# Tuning a minibinder against a RelE/ParE family toxin

The target was a type II toxin-antitoxin system RelE/ParE family toxin from Fimbriimonas ginsengisoli, possibly a single domain of the protein.

Target sequence: MEFRFDDPKLELLYSTGGGPLRTKLSEAIVRQFFKVVGNIDAATDERELRALKSRRFEKLSGDLAGRYSMRLNDQFRLVFKFDDKVLVIEEIKDYHR

Starting minibinder, 63 residues: SEEEEEEKEFREMIKYLEEARGMDGLSDDIKELIEYALNNQDITEPNFKFVRTLYEILKRELQ

The predicted pose of the binder on its target:
Amino acid sequence: MEFRFDDPKLELLYSTGGGPLRTKLSEAIVRQFFKVVGNIDAATDERELRALKSRRFEKLSGDLAGRYSMRLNDQFRLVFKFDDKVLVIEEIKDYHR
Amino acid sequence: SEEEEEEKEFREMIKYLEEARGMDGLSDDIKELIEYALNNQDITEPNFKFVRTLYEILKRELQ
């Protein structure tokens, strides 16, 4: 499906494999980030993303109302929104705290 | 040669990033990315790709 990044650090990590986030995030989280964005790229629409049980696609509430997440691991989630039919990736968020 | 043209392109993009670094109103994220690029100026495939991509992002956002 169509997607873009709202965070240039994430955009550069995805498109080049490099930048400051490569050294700040664990190798395991970087691998899961590439996999989740790959899932988004390959999906026809959000229903295919919702079908990925391990990703726990979730609508968020409170301060993040209108946002969604998918699991990277037990601690981190990819946070995104929809702008029309475009998925907008906003951040990698720590949910263990 | 093709290598000489790549080096010229890389140096032109680096010059653009140096000029952009001095601009007001850049986000902290963009400033961090520029400093990263300027500290990694070896002409290797990973650094060239990073510099080119950052250059393209800046041209898009500054227009």

The site lay near the target's N-terminus. It combined the charged D7, K9, E11 and K24 with uncharged surface from P8, L12, S15, T16, G18, G19 and P20, and the binder faced it with helices 2 and 3. All structures and binding effects were computed, not measured, and may be mistaken. Each variant was compared with its parent, the best design up to that point.

## Y36→A

Y36→A was predicted to be highly damaging. In helix 2, the tyrosine had lain against target G19 and P20. Glycine and proline offer a good resting place for a flat ring, which alanine cannot supply. The variant could not be placed reliably, and the starting design remained the parent.

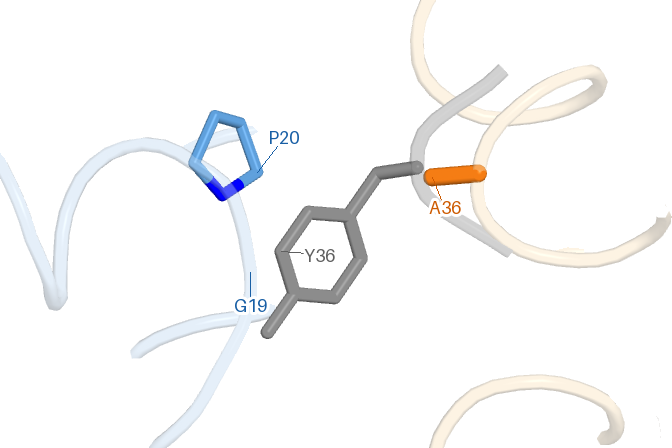
Y36→A beside target G19 and P20, with the old side chain gray, the new one orange and target residues blue. Each close-up shows one of several predicted models, with close polar atoms joined by dashes; a bond that most other predictions lack is treated as absent in the text.

## D29→S

With D29→S, the modelled interaction got stronger. This helix 2 aspartate had formed a salt bridge with target K9 but also sat near the like-charged target D7. Serine hydrogen-bonded to D7 and touched P8 and K9, while binder E32 gained packing against K9. Trading repulsion for a hydrogen bond apparently outweighed the lost salt bridge. This variant became the parent.

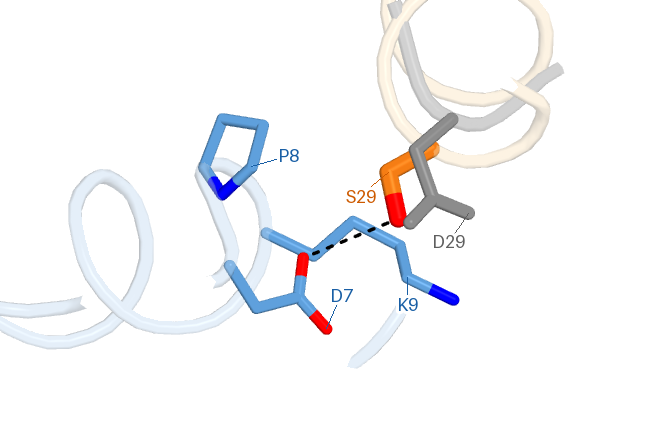
D29→S with target D7, P8 and K9.

## I30→L/L33→F/K49→V/I57→R

I30→L/L33→F/K49→V/I57→R brought a large predicted loss, with no dependable binding geometry. Binder L33 had nestled among target P8, K9, L12 and P20, while I30 touched P8, I57 touched L12, and K49 hydrogen-bonded to the S15 backbone. Added bulk, a charge beside L12 or the missing hydrogen bond could each have contributed.

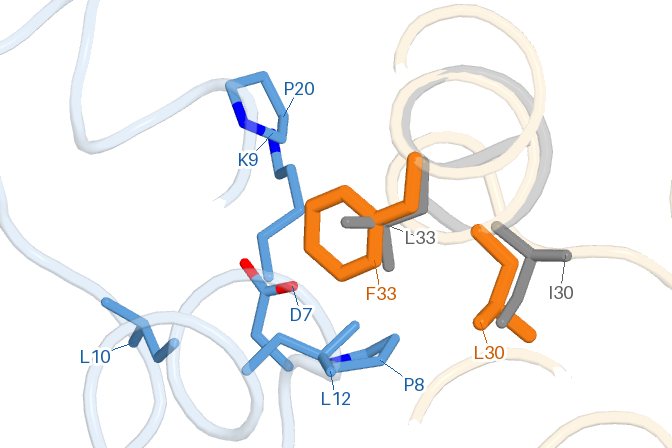
L33→F and I30→L, overlaid on the parent's pose, with target D7, P8, K9, L10, L12 and P20.

## Y36→Q

The modelled interaction got much weaker with Y36→Q, and no convincing complex emerged. Glutamine is longer than alanine, but its flexible, polar side chain was probably a poor substitute for a ring over target G19 and P20.

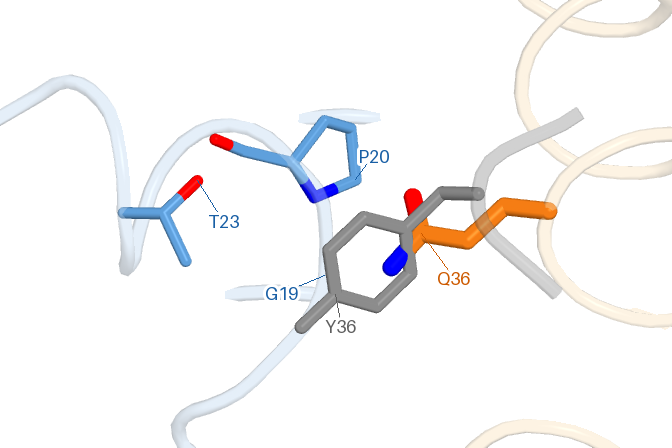
Y36→Q near target G19, P20 and T23.

## F50→Y

F50→Y gave a predicted loss. Both rings, projecting from helix 3, met target L12, G18 and G19, so the contacts did not explain the difference. The added hydroxyl may have been costly to shield from water without a partner.

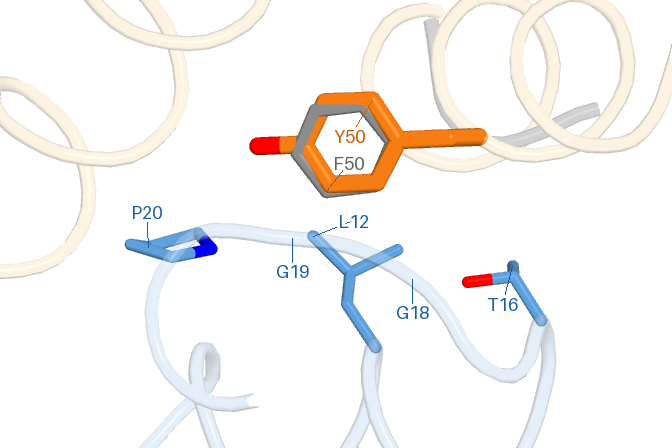
F50→Y with target L12, T16, G18, G19 and P20.

## E32→R/L33→Y/F50→Y/R60→E

Together, E32→R/L33→Y/F50→Y/R60→E were predicted to be very damaging and left the binder's placement uncertain. Binder E32 had paired with target K9, and binder R60 with target E11, so both reversals would set like charges together. The set also enlarged residue 33 and repeated the unfavorable F50→Y, leaving several possible causes.

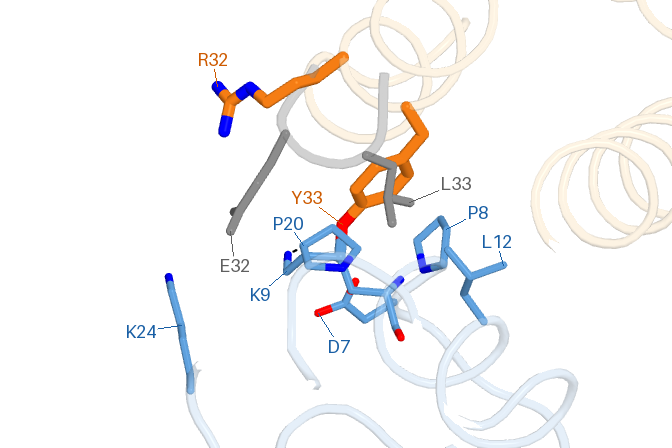
L33→Y and E32→R with target D7, P8, K9, L12, P20 and K24.

## Y36→L

Y36→L produced a large predicted loss and no trustworthy pose. Leucine is hydrophobic but lacks a flat face. Alongside the alanine and glutamine results, this suggested that target G19 and P20 favored tyrosine's shape over hydrophobicity alone.

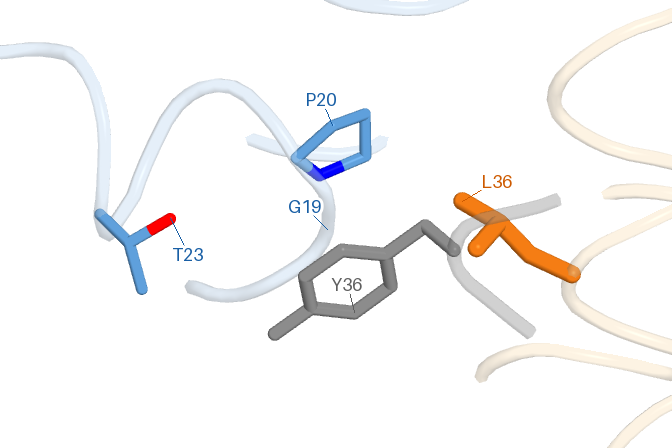
Y36→L beside target G19, P20 and T23.

## I30→L/E32→W/L33→A/R60→Q

Under I30→L/E32→W/L33→A/R60→Q, the modelled interaction weakened sharply, and the binder found no reliable position. The changes removed the charges that had paired with target K9 and E11, and cut binder residue 33 to a methyl group that might have left a gap beside target L12. Their separate effects could not be resolved.

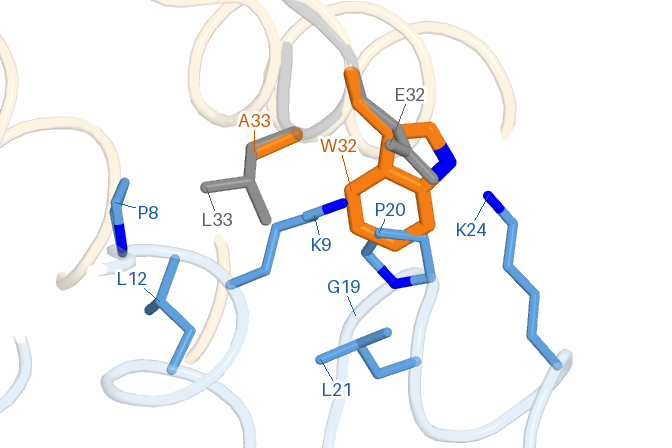
L33→A and E32→W, superimposed on the parent's pose, with target P8, K9, L12, G19, P20, L21 and K24.

## S29→T

S29→T was predicted to be strongly damaging. Threonine still touched target P8 and K9, but the hydrogen bond to target D7 disappeared, as did binder E32's packing against K9. The extra methyl group may have turned the hydroxyl away from its partner.

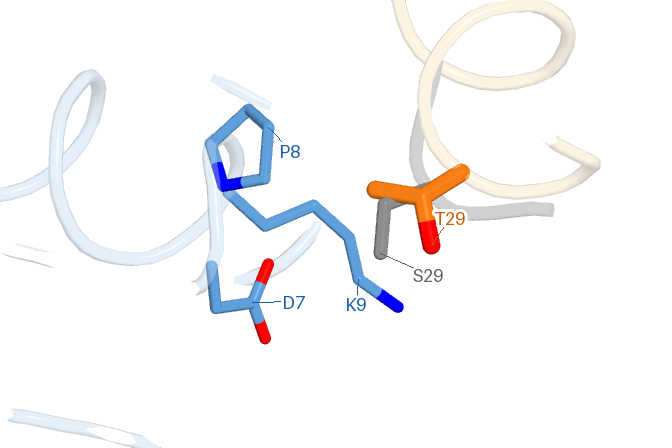
S29→T with target D7, P8 and K9.

## L33→F

On its own, L33→F caused a large predicted loss, with no credible docking. The space bounded by target P8, K9, L12 and P20 was probably too tight for a ring. This change could have sufficed to spoil the earlier combination that contained it.

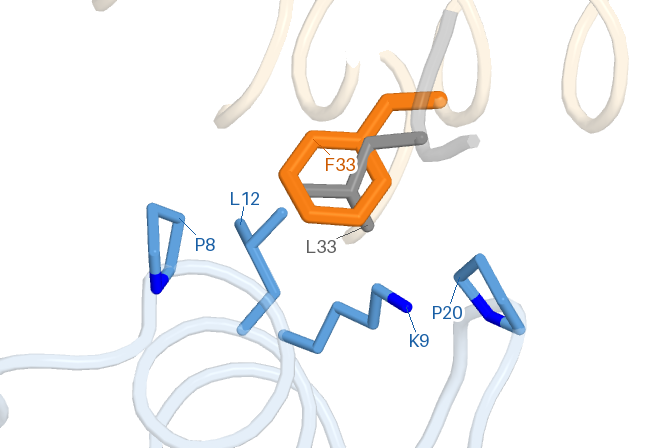
L33→F among target P8, K9, L12 and P20.

## K15→A/I30→Q/E35→A/T53→V

K15→A/I30→Q/E35→A/T53→V was predicted to be advantageous. Binder positions 15 and 35 had no lasting target contact before or after, and Q30 gave up isoleucine's contact with target P8. In helix 3, V53 met target L12 and T16 as threonine had, with a methyl replacing the hydroxyl. That may have suited L12 better, although no change was tested alone. Binder E61 also came near the like-charged target E11. All four changes were carried into the new parent.

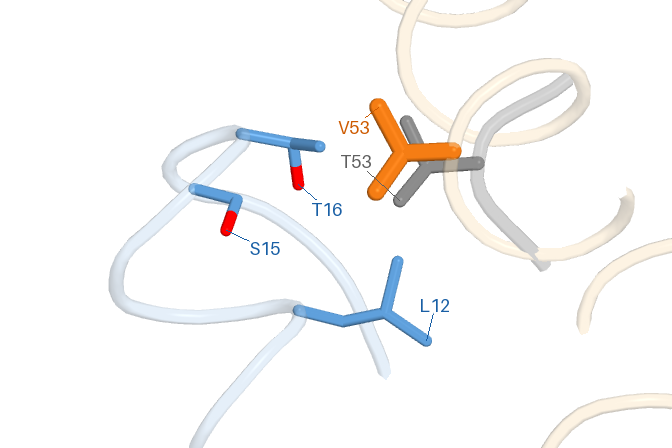
T53→V with target L12, S15 and T16.

## E32→Y/Y36→F/F50→S/R60→N

A large predicted loss followed E32→Y/Y36→F/F50→S/R60→N, and the complex was poorly defined. The variant lacked the charges that had paired with target K9, K24 and E11, and the ring that had covered target L12, G18 and G19. With so much altered, it said little about whether phenylalanine could serve at binder position 36.

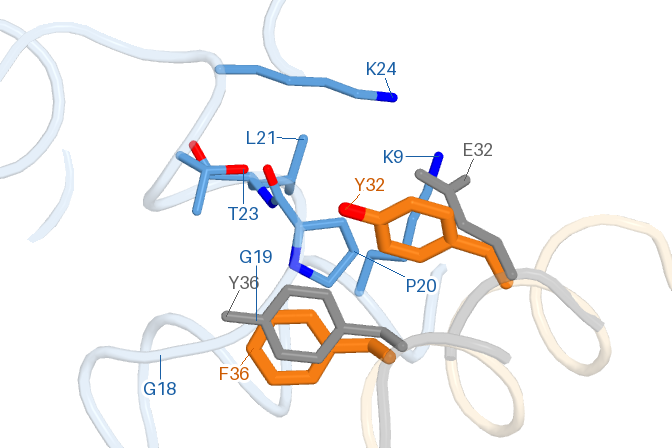
E32→Y and Y36→F, placed on the parent's pose, with target K9, G18, G19, P20, L21, T23 and K24.

## L33→V

L33→V made the modelled interaction much stronger. Valine reached the same target residues as leucine: P8, K9, L12 and P20. Binder S29 exchanged packing against K9 for a hydrogen bond to it, while binder K49 lost its bond to the target S15 backbone. A compact side chain may have let helix 2 settle more comfortably, consistent with the poor result for phenylalanine. This variant took over as parent.

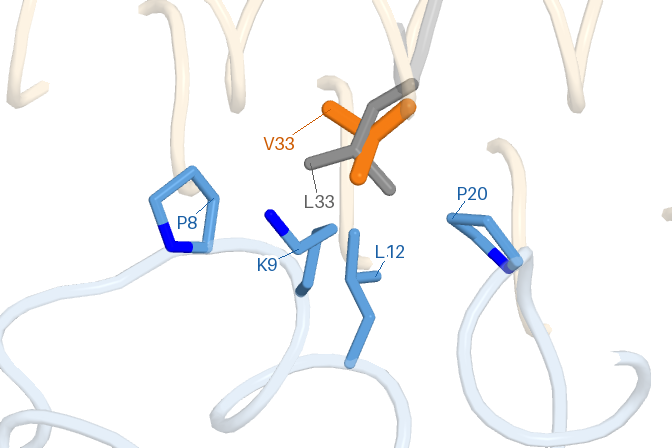
L33→V among target P8, K9, L12 and P20.

## S27→T/A37→F/K49→L/V53→R

S27→T/A37→F/K49→L/V53→R was predicted to be severely damaging. The pose shifted, and binder R53 formed a salt bridge with target E11 in place of valine's packing on L12 and T16. Binder F37 and Y36 reached L12, Y36 hydrogen-bonded to the G19 backbone, and binder P46 met T16. However, L49 lost T16, V33 lost P20, and F50 lost T16 and G18. Loop position 27 stayed off the target. The new contacts apparently could not replace the original fit.

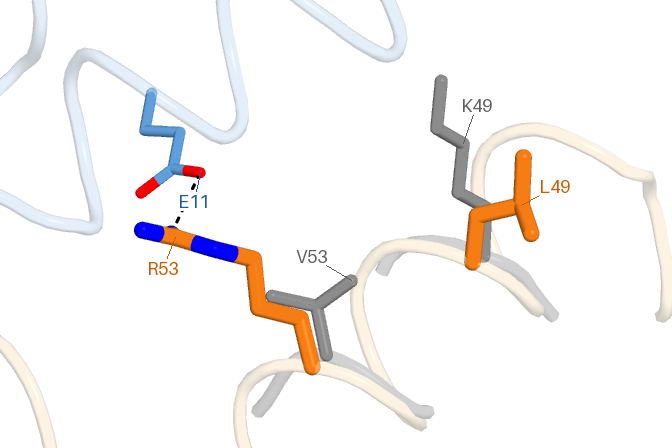
V53→R and K49→L with target E11, the old binder overlaid on the new pose.

## V53→F

The modelled interaction got weaker with V53→F. The ring kept target T16 and reached S15 but no longer touched L12. It was probably too large for valine's place and turned toward more polar surface.

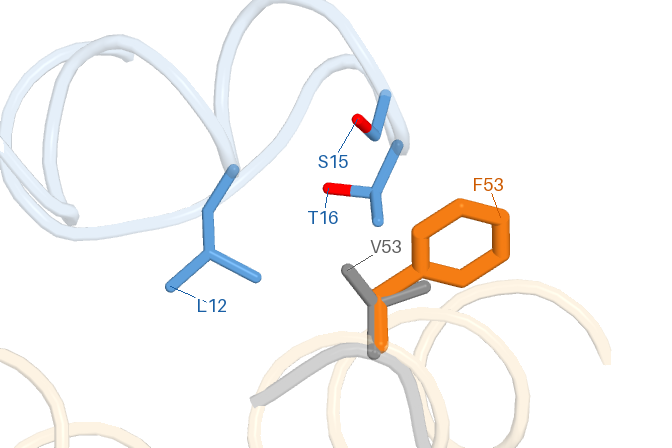
V53→F with target L12, S15 and T16.

## I57→L

I57→L resulted in a predicted loss. This helix 3 residue still touched target E11 but exchanged L12 for P8. As with V53→F, leaving L12 seemed costly, here through branching alone, since the side chains are the same size.

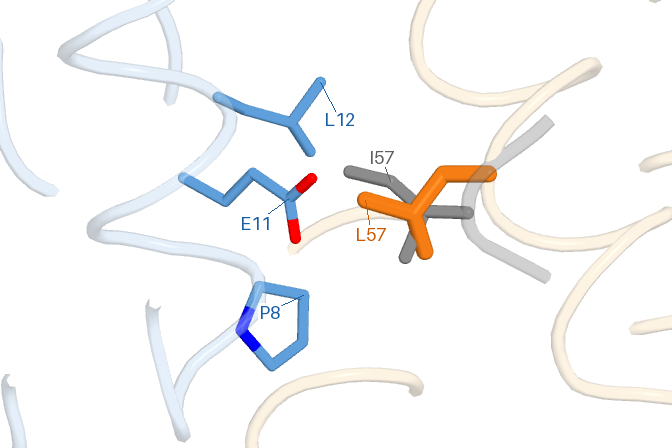
I57→L with target P8, E11 and L12.

## E61→M

For E61→M, the predicted loss was large. Methionine removed a like charge near target E11 and touched target P8, but binder S29's hydrogen bond to K9 gave way to simple packing, and binder K49 lost target T16. A new contact at the end of helix 3 may have disturbed the fit elsewhere.

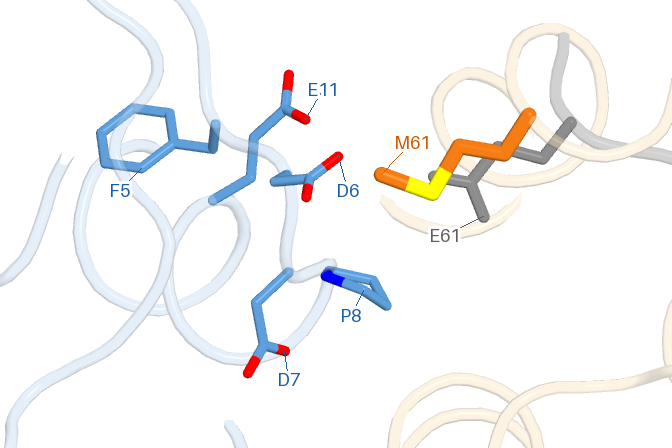
E61→M with target F5, D6, D7, P8 and E11.

## S29→L/Y36→F/V53→A/L54→K

S29→L/Y36→F/V53→A/L54→K weakened the modelled interaction greatly, leaving no reliable arrangement. Leucine could not reproduce serine's hydrogen bonds to target D7 and K9. Binder V53 and L54 had both rested on target L12, and now one was shortened and the other charged. The effect of Y36→F again could not be separated.

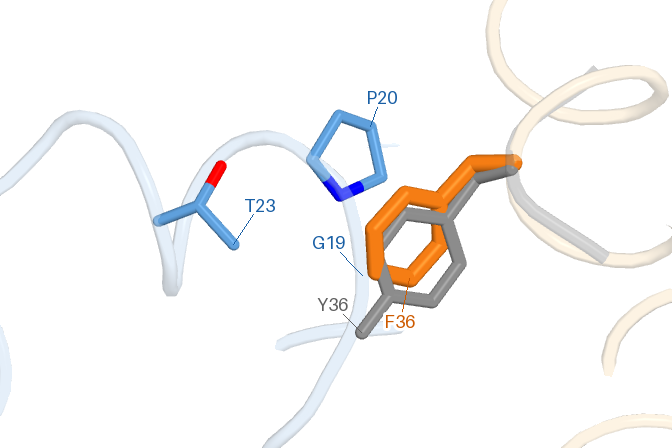
Y36→F, laid onto the parent's pose, with target G19, P20 and T23.

## What the predictions favored

The best design was the L33→V variant, carrying K15→A/D29→S/I30→Q/L33→V/E35→A/T53→V. It showed a large predicted gain over the start, and its interface was modelled with confidence.

Final sequence: SEEEEEEKEFREMIAYLEEARGMDGLSDSQKEVIAYALNNQDITEPNFKFVRVLYEILKRELQ

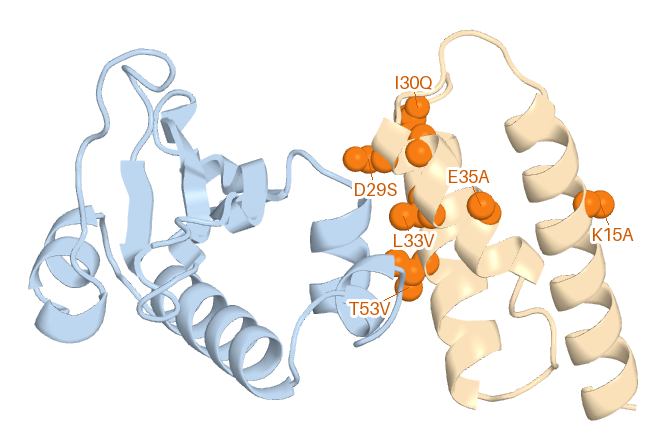
The final complex, with the target pale blue, the binder pale orange and side chains that differ from the start as orange spheres.

The predictions favored a close-fitting hydrophobic cluster around target L12, built from binder V33, F50, V53, L54 and I57. Valine suited positions 33 and 53, isoleucine beat leucine at 57, and phenylalanine beat tyrosine at 50. Binder Y36 covered target G19 and P20, where no smaller, non-aromatic replacement tried was tolerated.

At the polar edge, the models preferred a small serine at binder position 29, hydrogen-bonding to target D7 and K9. Binder E32 and R60 complemented target K9 and E11, though neither was changed alone.

The predictions argued against rings at binder positions 33 and 53, threonine at 29, methionine at 61, and any exchange of L12 packing for contacts elsewhere.